The surface this binder covers is a mostly helical patch, with adjoining loops, where hydrophobic side chains lie among acidic ones. It belongs to a carrier domain-containing protein from Mycoplasma nasistruthionis, and the sequence here may be just one domain of it.

Target sequence: MEIYILTMKSLVTNIYKSILNTNIKKIIRKKFTTLFLRLLYNYNMEERKLIIINELKRLSKKTNISEDDIIRDLGVDSLDLAELLFEAEERFGVSISDDQLRDVKTVKDIISMFTN

The starting design is an 83-residue minibinder: MDFFKFVSVYRKIKKTIRKLKRIGPVKISVSISQEDGDTLEVTLRITATRNGGDVVEEVIRETFSKEEVEKLIKLLERLAKEA

Predicted structure:
């Protein structure tokens, strides 16, 4: 995964630089820069989702996890979940409140804390 | 008490340790007091000492059943390994 992520980031960056160096009209350039930043943002959010799902698979010992799965039913130990969330907060630079955590029910709820 | 109690306690402890590590070396003291039926009060005193000897202290108080205290011990053992 780390090699794949680096390769995708390098490709997106090189495409962006190539477009900026062409003689594209100002209006098209502004719209393309906005679309590029949205694509990069979406790619980073999908990476976070994949990391969280893979960690939940490992902790639950399940091969498949759906976003609709209920966290309490995964069989994950509460200490292991606490470590996952703390590490994700550090890794992604996100601070989760106790109120957000109290409202968690599904895997999607956990993912959304780090992707929006 | 449920599944997310330990998630909340763990995060609170680690955030406090991170805050106080900026001040100096951190120590954690645990005391367990007061049996009220099946519940115990656990007090965590997390301290850091500045250069010059001033002590900064944060206190975390939580109530647990006897059964939950065993889980708390595992949490504290994990935190001790990280320190």
């Amino acid at each position: 995964m780390e090699i794949y992520i680096l390769t995708m980031k390098s490709l997106v960056t090189n495409i962006y630089k190539s477009i900026l160096n062409t003689n594209i009209k100002k209006i098209i350039r502004k719209k393309f820069t906005t679309l590029f930043l949205r694509l990069l943002y979406n790619y980073n959010m999908e990476e976070r989702k994949l990391i969280i799902i893979n960690e939940l698979k490992r902790l639950s010992k399940k091969t498949n996890i759906s976003e609709d799965d209920i966290i309490r039913d995964l069989g994950v130990d509460s200490l292991d979940l606490a470590e996952l969330l703390f590490e994700a907060e550090e890794r992604f630079g996100v601070s989760i409140s106790d109120d957000q955590l109290r409202d968690v029910k599904t895997v999607k709820d956990i993912i959304s804390m780090f992707t929006n | 008490m449920d599944f997310f109690k330990f998630v909340s306690v763990y995060r609170k402890i680690k955030k406090t340790i991170r805050k106080l590590k900026r001040i100096g070396p951190v120590k954690i003291s645990v005391s367990i007091s007061q049996e009220d039926g099946d519940t115990l009060e656990v007090t965590l005193r997390i301290t850091a000492t500045r250069n010059g000897g001033d002590v900064v202290e944060e206190v975390i108080r939580e109530t647990f059943s006897k059964e939950e205290v065993e889980k708390l011990i595992k949490l504290l053992e994990r935190l001790a390994k990280e320190a």

All effects on binding described here are predicted from computed structures, and none is measured at the bench. Each mutant is made from, and compared with, the best design so far, which we call the baseline.

With methionine in place of Phe6 in the binder's first helix and proline in place of Arg78 in its second, the mutant ranks about level with the start. Neither design is placed on the target with confidence, so there are no contacts to compare. The start remains the baseline.

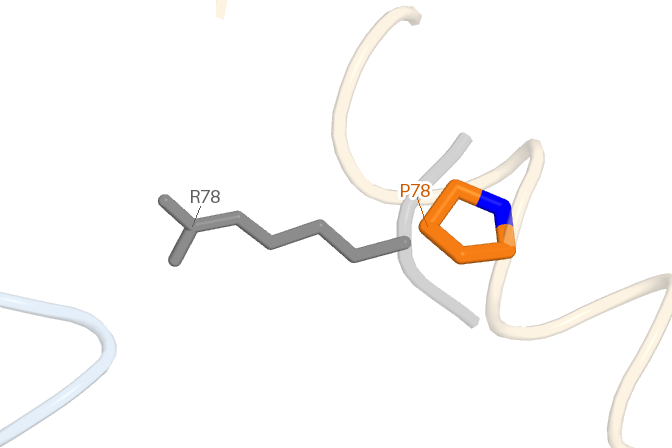
Proline in place of Arg78, with the old binder overlaid on the new pose, the old side chain gray and the new one orange; target residues, blue when drawn, are out of range. These views use one predicted model apiece and draw its polar contacts as dashes; a bond that most other predictions lack is treated as absent in the text.

Tyrosine in place of Phe3 in the first helix, with isoleucine in place of Leu76 in the second, ranks higher. The binder now has a defined pose: Tyr3 lies against the target's Ile71, Arg72, Ser78 and Leu81 and hydrogen-bonds to the backbone of target Val76. Binder Ile76 makes no consistent contact. The new hydroxyl plausibly anchors the ring, though the two edits are not tested separately. Both are carried forward.

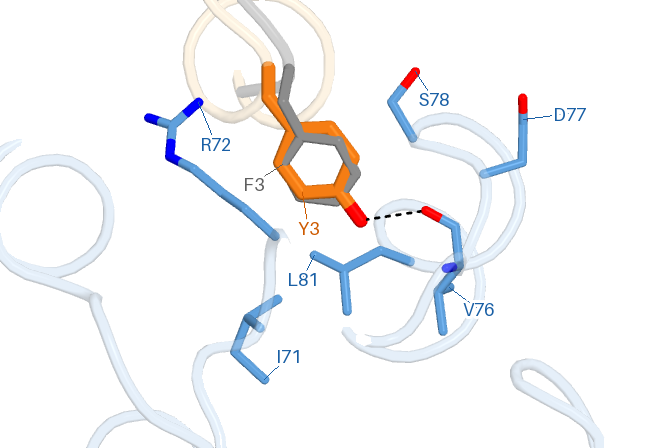
Tyrosine in place of Phe3, beside target Ile71, Arg72, Val76, Ser78 and Leu81.

Phenylalanine in place of Arg11, in the first helix, leaves the ranking about unchanged. The arginine forms a salt bridge with target Glu89, hydrogen-bonds to the backbone of target Ile96 and touches target Leu101. The ring trades the polar bonds for packing against the target's Leu85, Phe86, Glu89, Ile96 and Leu101. Elsewhere, binder Lys71 gains a salt bridge to target Asp77, while contacts with target Arg72 are lost. Gains and losses seem to cancel, and the baseline stands.

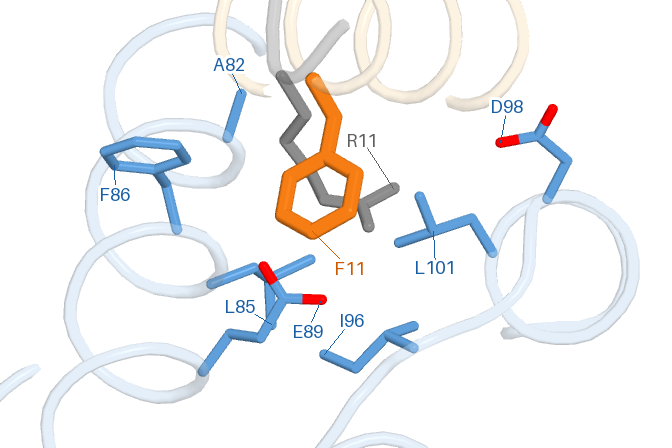
Phenylalanine in place of Arg11, among target Leu85, Phe86, Glu89, Ile96 and Leu101.

Leucine in place of Arg11 ranks higher and is kept. It too gives up the arginine's polar bonds, settling against the target's Leu85 and Phe86, while binder Tyr3 adds packing on target Val76. Since phenylalanine brings no gain here, hydrophobicity alone is not the explanation. The smaller leucine may fit this patch with less disturbance to the rest of the helix.

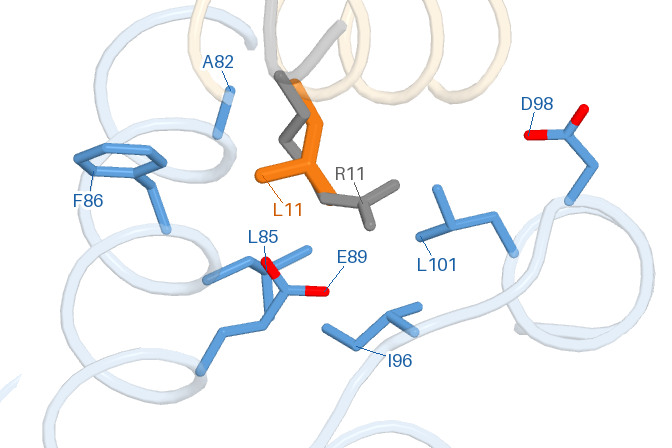
Leucine in place of Arg11, among target Leu85, Phe86, Glu89, Ile96 and Leu101.

A mutant with tryptophan in place of both Tyr3 and Lys15 ranks far lower and is discarded. In the baseline, these first-helix residues hold opposite ends of the site: Tyr3 bonds to the backbone of target Val76, and Lys15 to target Glu89 and the backbone of target Ile96. The mutant has no reliable placement at all. Bulky indoles probably cannot reproduce those bonds, but either edit could be responsible.

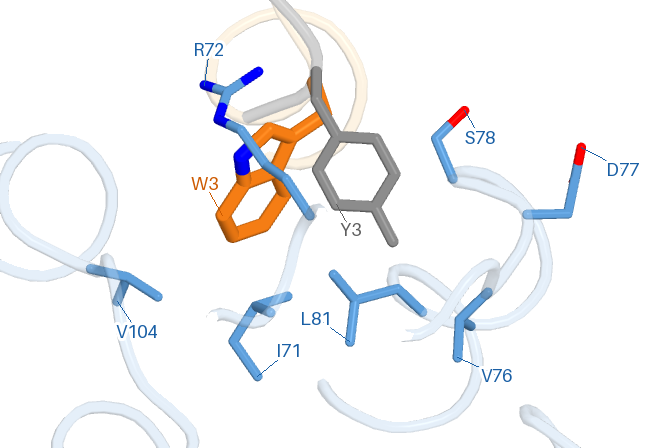
Tryptophan in place of Tyr3, with target Ile71, Val76, Asp77, Ser78 and Leu81.

Serine in place of Met1 and arginine in place of Lys15 together rank higher, and both join the baseline. Position 1, on the binder's terminal loop, has no lasting contact either way. Arg15 keeps the salt bridge to target Glu89 and the bond to the backbone of target Ile96, while binder Lys12 loses its bridge to target Asp98. The broad guanidinium may span its partners more comfortably than an amine, although the contacts show no obvious gain.

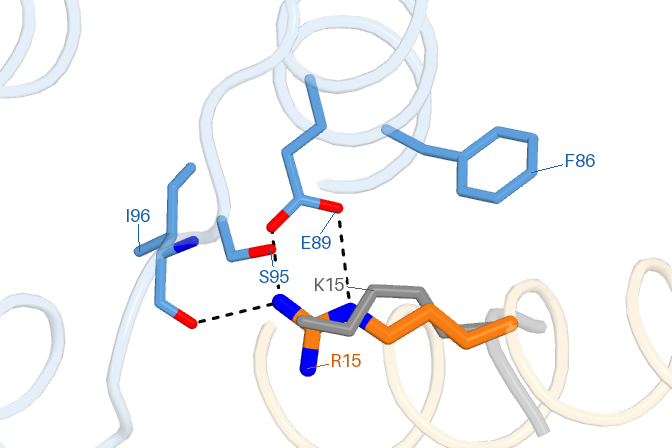
Arginine in place of Lys15, near target Phe86, Glu89, Ser95 and Ile96.

Putting isoleucine in place of Glu35, on the binder's first strand, gives a mutant that ranks higher. Neither side chain engages the target, yet in the second helix Lys74 now touches target Leu79 and Arg78 forms a salt bridge with target Asp77. Beta-branched residues suit strands, so the edit may act by steadying the fold. It is retained.

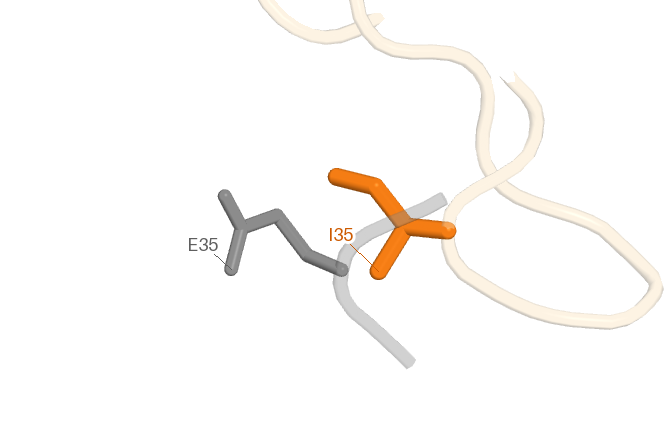
Isoleucine in place of Glu35, with no target residue near enough to draw.

With phenylalanine in place of Ser8 in the first helix and tyrosine in place of Lys74 in the second, the design ranks far lower. Ser8 only grazes target Leu101, whereas Phe8 packs against it. Tyr74 still meets target Leu79 but lacks the lysine's salt bridge to target Asp77, and binder Arg78 loses its bridges to the target's Asp77 and Asp80. One ring or both may displace the second helix from this acidic region. Neither edit is kept.

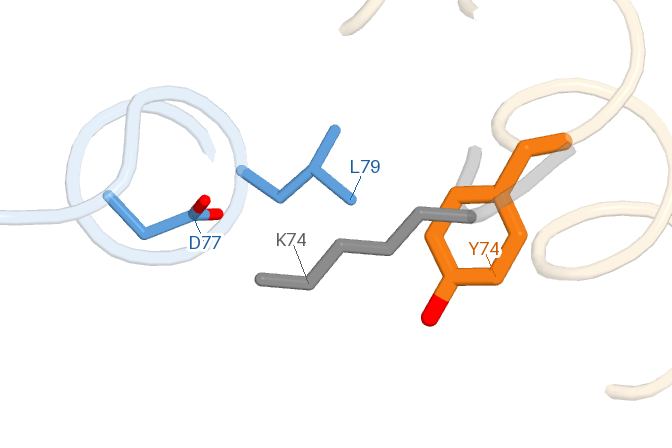
Tyrosine in place of Lys74, beside target Asp77 and Leu79.

Valine in place of Arg18 in the first helix, combined with glutamine in place of Arg78 in the second, ranks far lower and is dropped. Val18 still touches target Phe86 but cannot form the arginine's salt bridges to the target's Glu89 and Glu90. Gln78 lets go of the target's Asp77, Leu79 and Asp80, and binder Lys74 disengages too. New bonds to target Asp98 evidently do not compensate. Lost charge pairing is the likely cause, though its split between the sites is unknown.

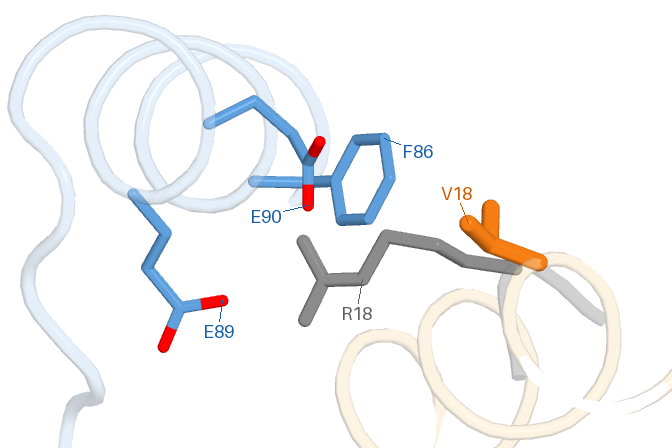
Valine in place of Arg18, with target Phe86, Glu89 and Glu90.

The mutant carrying isoleucine in place of Tyr3 and lysine in place of Phe6 ranks far lower. Ile3 touches only target Ser78, losing the tyrosine's broad packing and its bond to the backbone of target Val76. Lys6 also lies on target Ser78, whereas Phe6 rests on target Leu79. Removing both rings probably loosens the start of the first helix, and the baseline is unchanged.

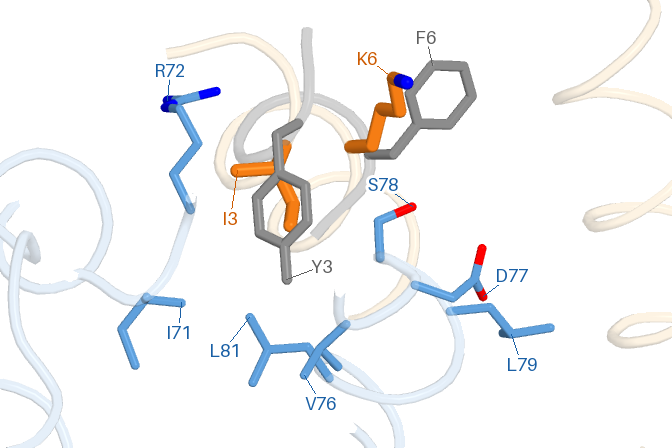
Isoleucine in place of Tyr3 and lysine in place of Phe6, near target Val76, Ser78, Leu79 and Leu81.

On its own, glutamine in place of Arg15 ranks far lower. It still hydrogen-bonds to the backbone of target Ile96, but the salt bridge to target Glu89 becomes an ordinary hydrogen bond. Farther away, binder Phe4 slips off target Arg72, and binder Lys74 off the target's Asp77 and Leu79. Lysine and arginine both make the bridge, so positive charge appears to be what this position needs. Arg15 stays.

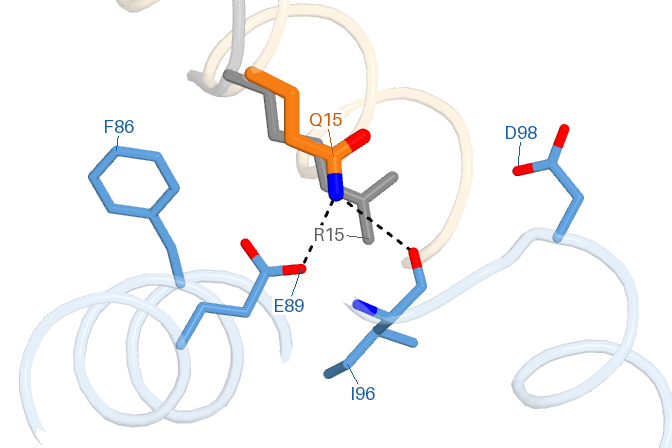
Glutamine in place of Arg15, near target Phe86, Glu89, Ile96 and Asp98.

Glutamate in place of both Ile73 and Lys74, in the second helix, ranks higher and becomes the baseline. Position 73 has no steady partner on the target before or after. Glu74 keeps the packing on target Leu79 but replaces a salt bridge to target Asp77 with a nearby like charge. Binder Lys71 gains contact with target Leu79 and loses a hydrogen bond to target Ser78. These contacts do not explain the improvement; better charge balance within a lysine-rich binder is one possibility.

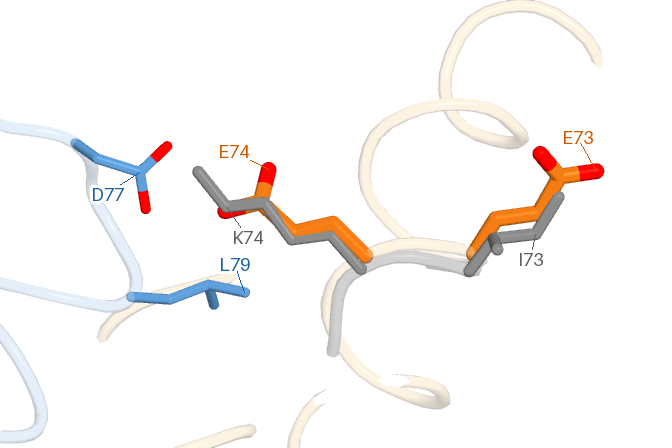
Glutamate in place of Ile73 and Lys74, with target Asp77 and Leu79.

Valine in place of Ile28 makes little difference to the ranking and is not adopted. Neither residue reaches the target from the first strand, and both are beta-branched. A hydrogen bond appears between binder Ser1 and target Arg72, without evident benefit.

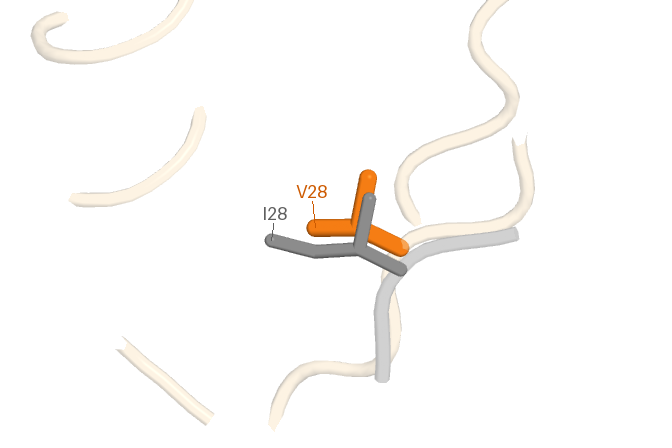
Valine in place of Ile28, with no target residue in range.

The ranking also holds steady with valine in place of Thr16. Although this position is in the first helix, neither of these similarly shaped side chains keeps contact with the target. Threonine remains.

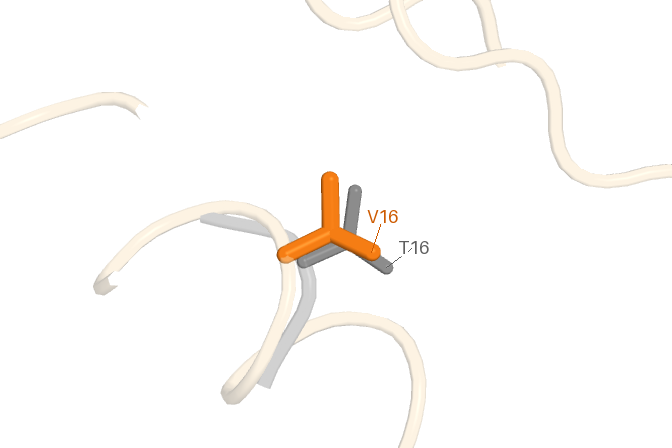
Valine in place of Thr16, with no target residue close enough to show.

Valine in place of Ser31 and isoleucine in place of Thr63, on the first and third strands, rank about even with the baseline and are left behind. Neither site engages the target, though binder Val7 picks up target Leu101. Residues that suit strands evidently do not help everywhere.

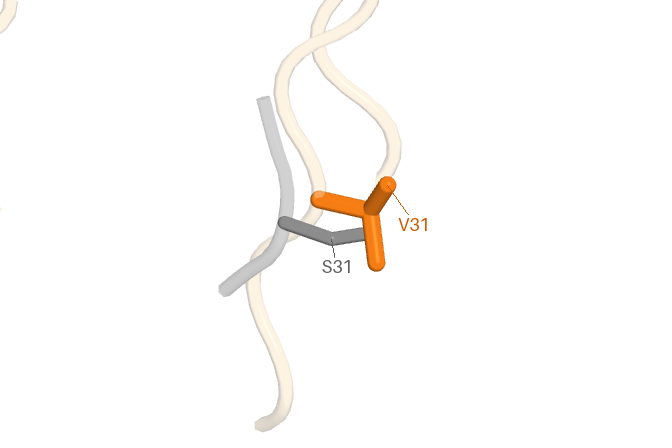
Valine in place of Ser31, with no target residue nearby.

With tyrosine in place of Phe4, in the first helix, the mutant ranks much the same. The phenylalanine lies against the target's Ile71, Arg72 and Val104; the tyrosine retains only Val104, while binder Val7 gains target Leu101. Unlike the hydroxyl at position 3, this one finds no hydrogen-bond partner on the target. The baseline keeps Phe4.

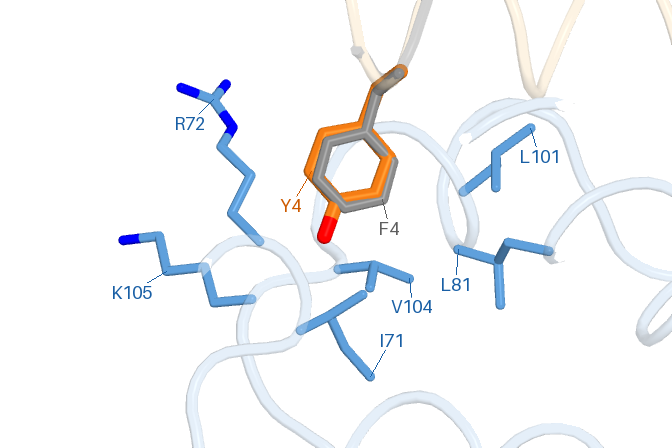
Tyrosine in place of Phe4, among target Ile71, Arg72, Leu101 and Val104.

Leucine in place of Ser1, together with phenylalanine in place of Tyr3, ranks far lower and is rejected. Position 1 again makes no lasting contact. Phe3 packs against the target's Ile71, Asp77, Ser78 and Leu81 but cannot bond to the backbone of target Val76. Binder Tyr10 also loses target Leu79, and binder Arg18 loses target Phe86. The missing hydroxyl is the likeliest cause, consistent with the other mutants at position 3, although Leu1 may contribute.

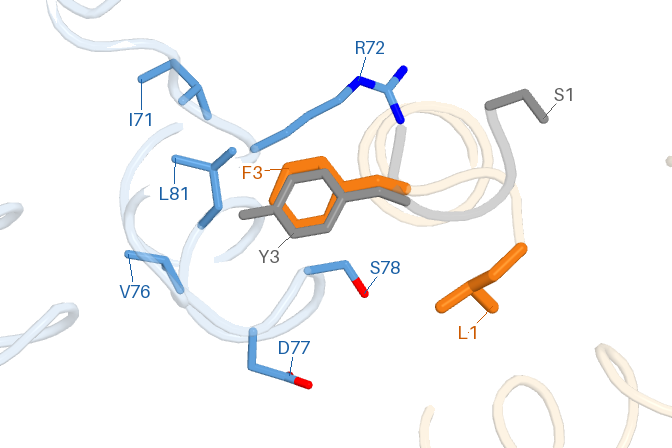
Phenylalanine in place of Tyr3 and leucine in place of Ser1, with target Ile71, Val76, Asp77, Ser78 and Leu81.

The best design overall therefore carries Ser1, Tyr3, Leu11, Arg15, Ile35, Glu73, Glu74 and Ile76. It ranks far higher than the start, and its interface is predicted with confidence.

Final sequence: SDYFKFVSVYLKIKRTIRKLKRIGPVKISVSISQIDGDTLEVTLRITATRNGGDVVEEVIRETFSKEEVEKLEELIERLAKEA

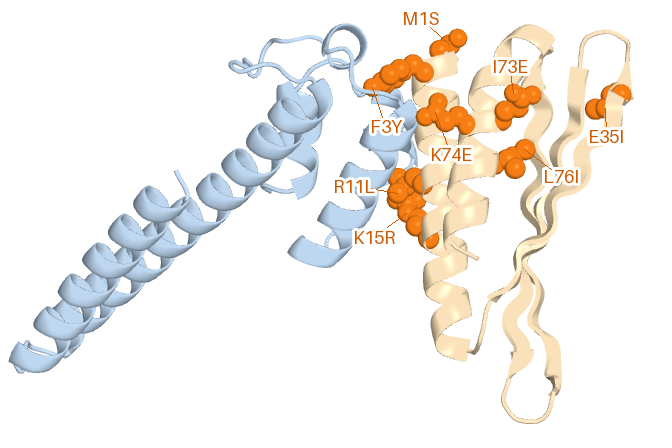
The whole final complex, with the target pale blue, the binder pale orange and side chains that differ from the start as orange spheres.

Against this target, the predictions favor a binder whose first helix runs from aromatic to basic. Tyrosine at position 3 covers the target's Ser78 and Leu81 while bonding to the backbone of target Val76. Binder Phe4, Val7 and Leu11 supply hydrophobic packing from target Ile71 and Val104 across to target Phe86, with leucine preferred over phenylalanine or arginine at 11. Binder Tyr10 and Lys14 bond to target Glu83, and long cationic side chains at 15 and 18 meet the target's Glu89 and Glu90. From the second helix, Lys71, Glu74, Leu75 and Arg78 surround target Leu79, with Lys71 and Arg78 pairing with its neighboring aspartates.

The predictions argue against neutralizing position 15 and, on the evidence of paired edits, against replacing Tyr3, removing Arg18 and Arg78 together, or adding rings at both 8 and 74. They do not require every acidic target residue to meet a positive charge at every approach, since position 74 accepts glutamate. Away from the interface they are mostly indifferent to the edits tried, with isoleucine at 35 the one gain shown on its own.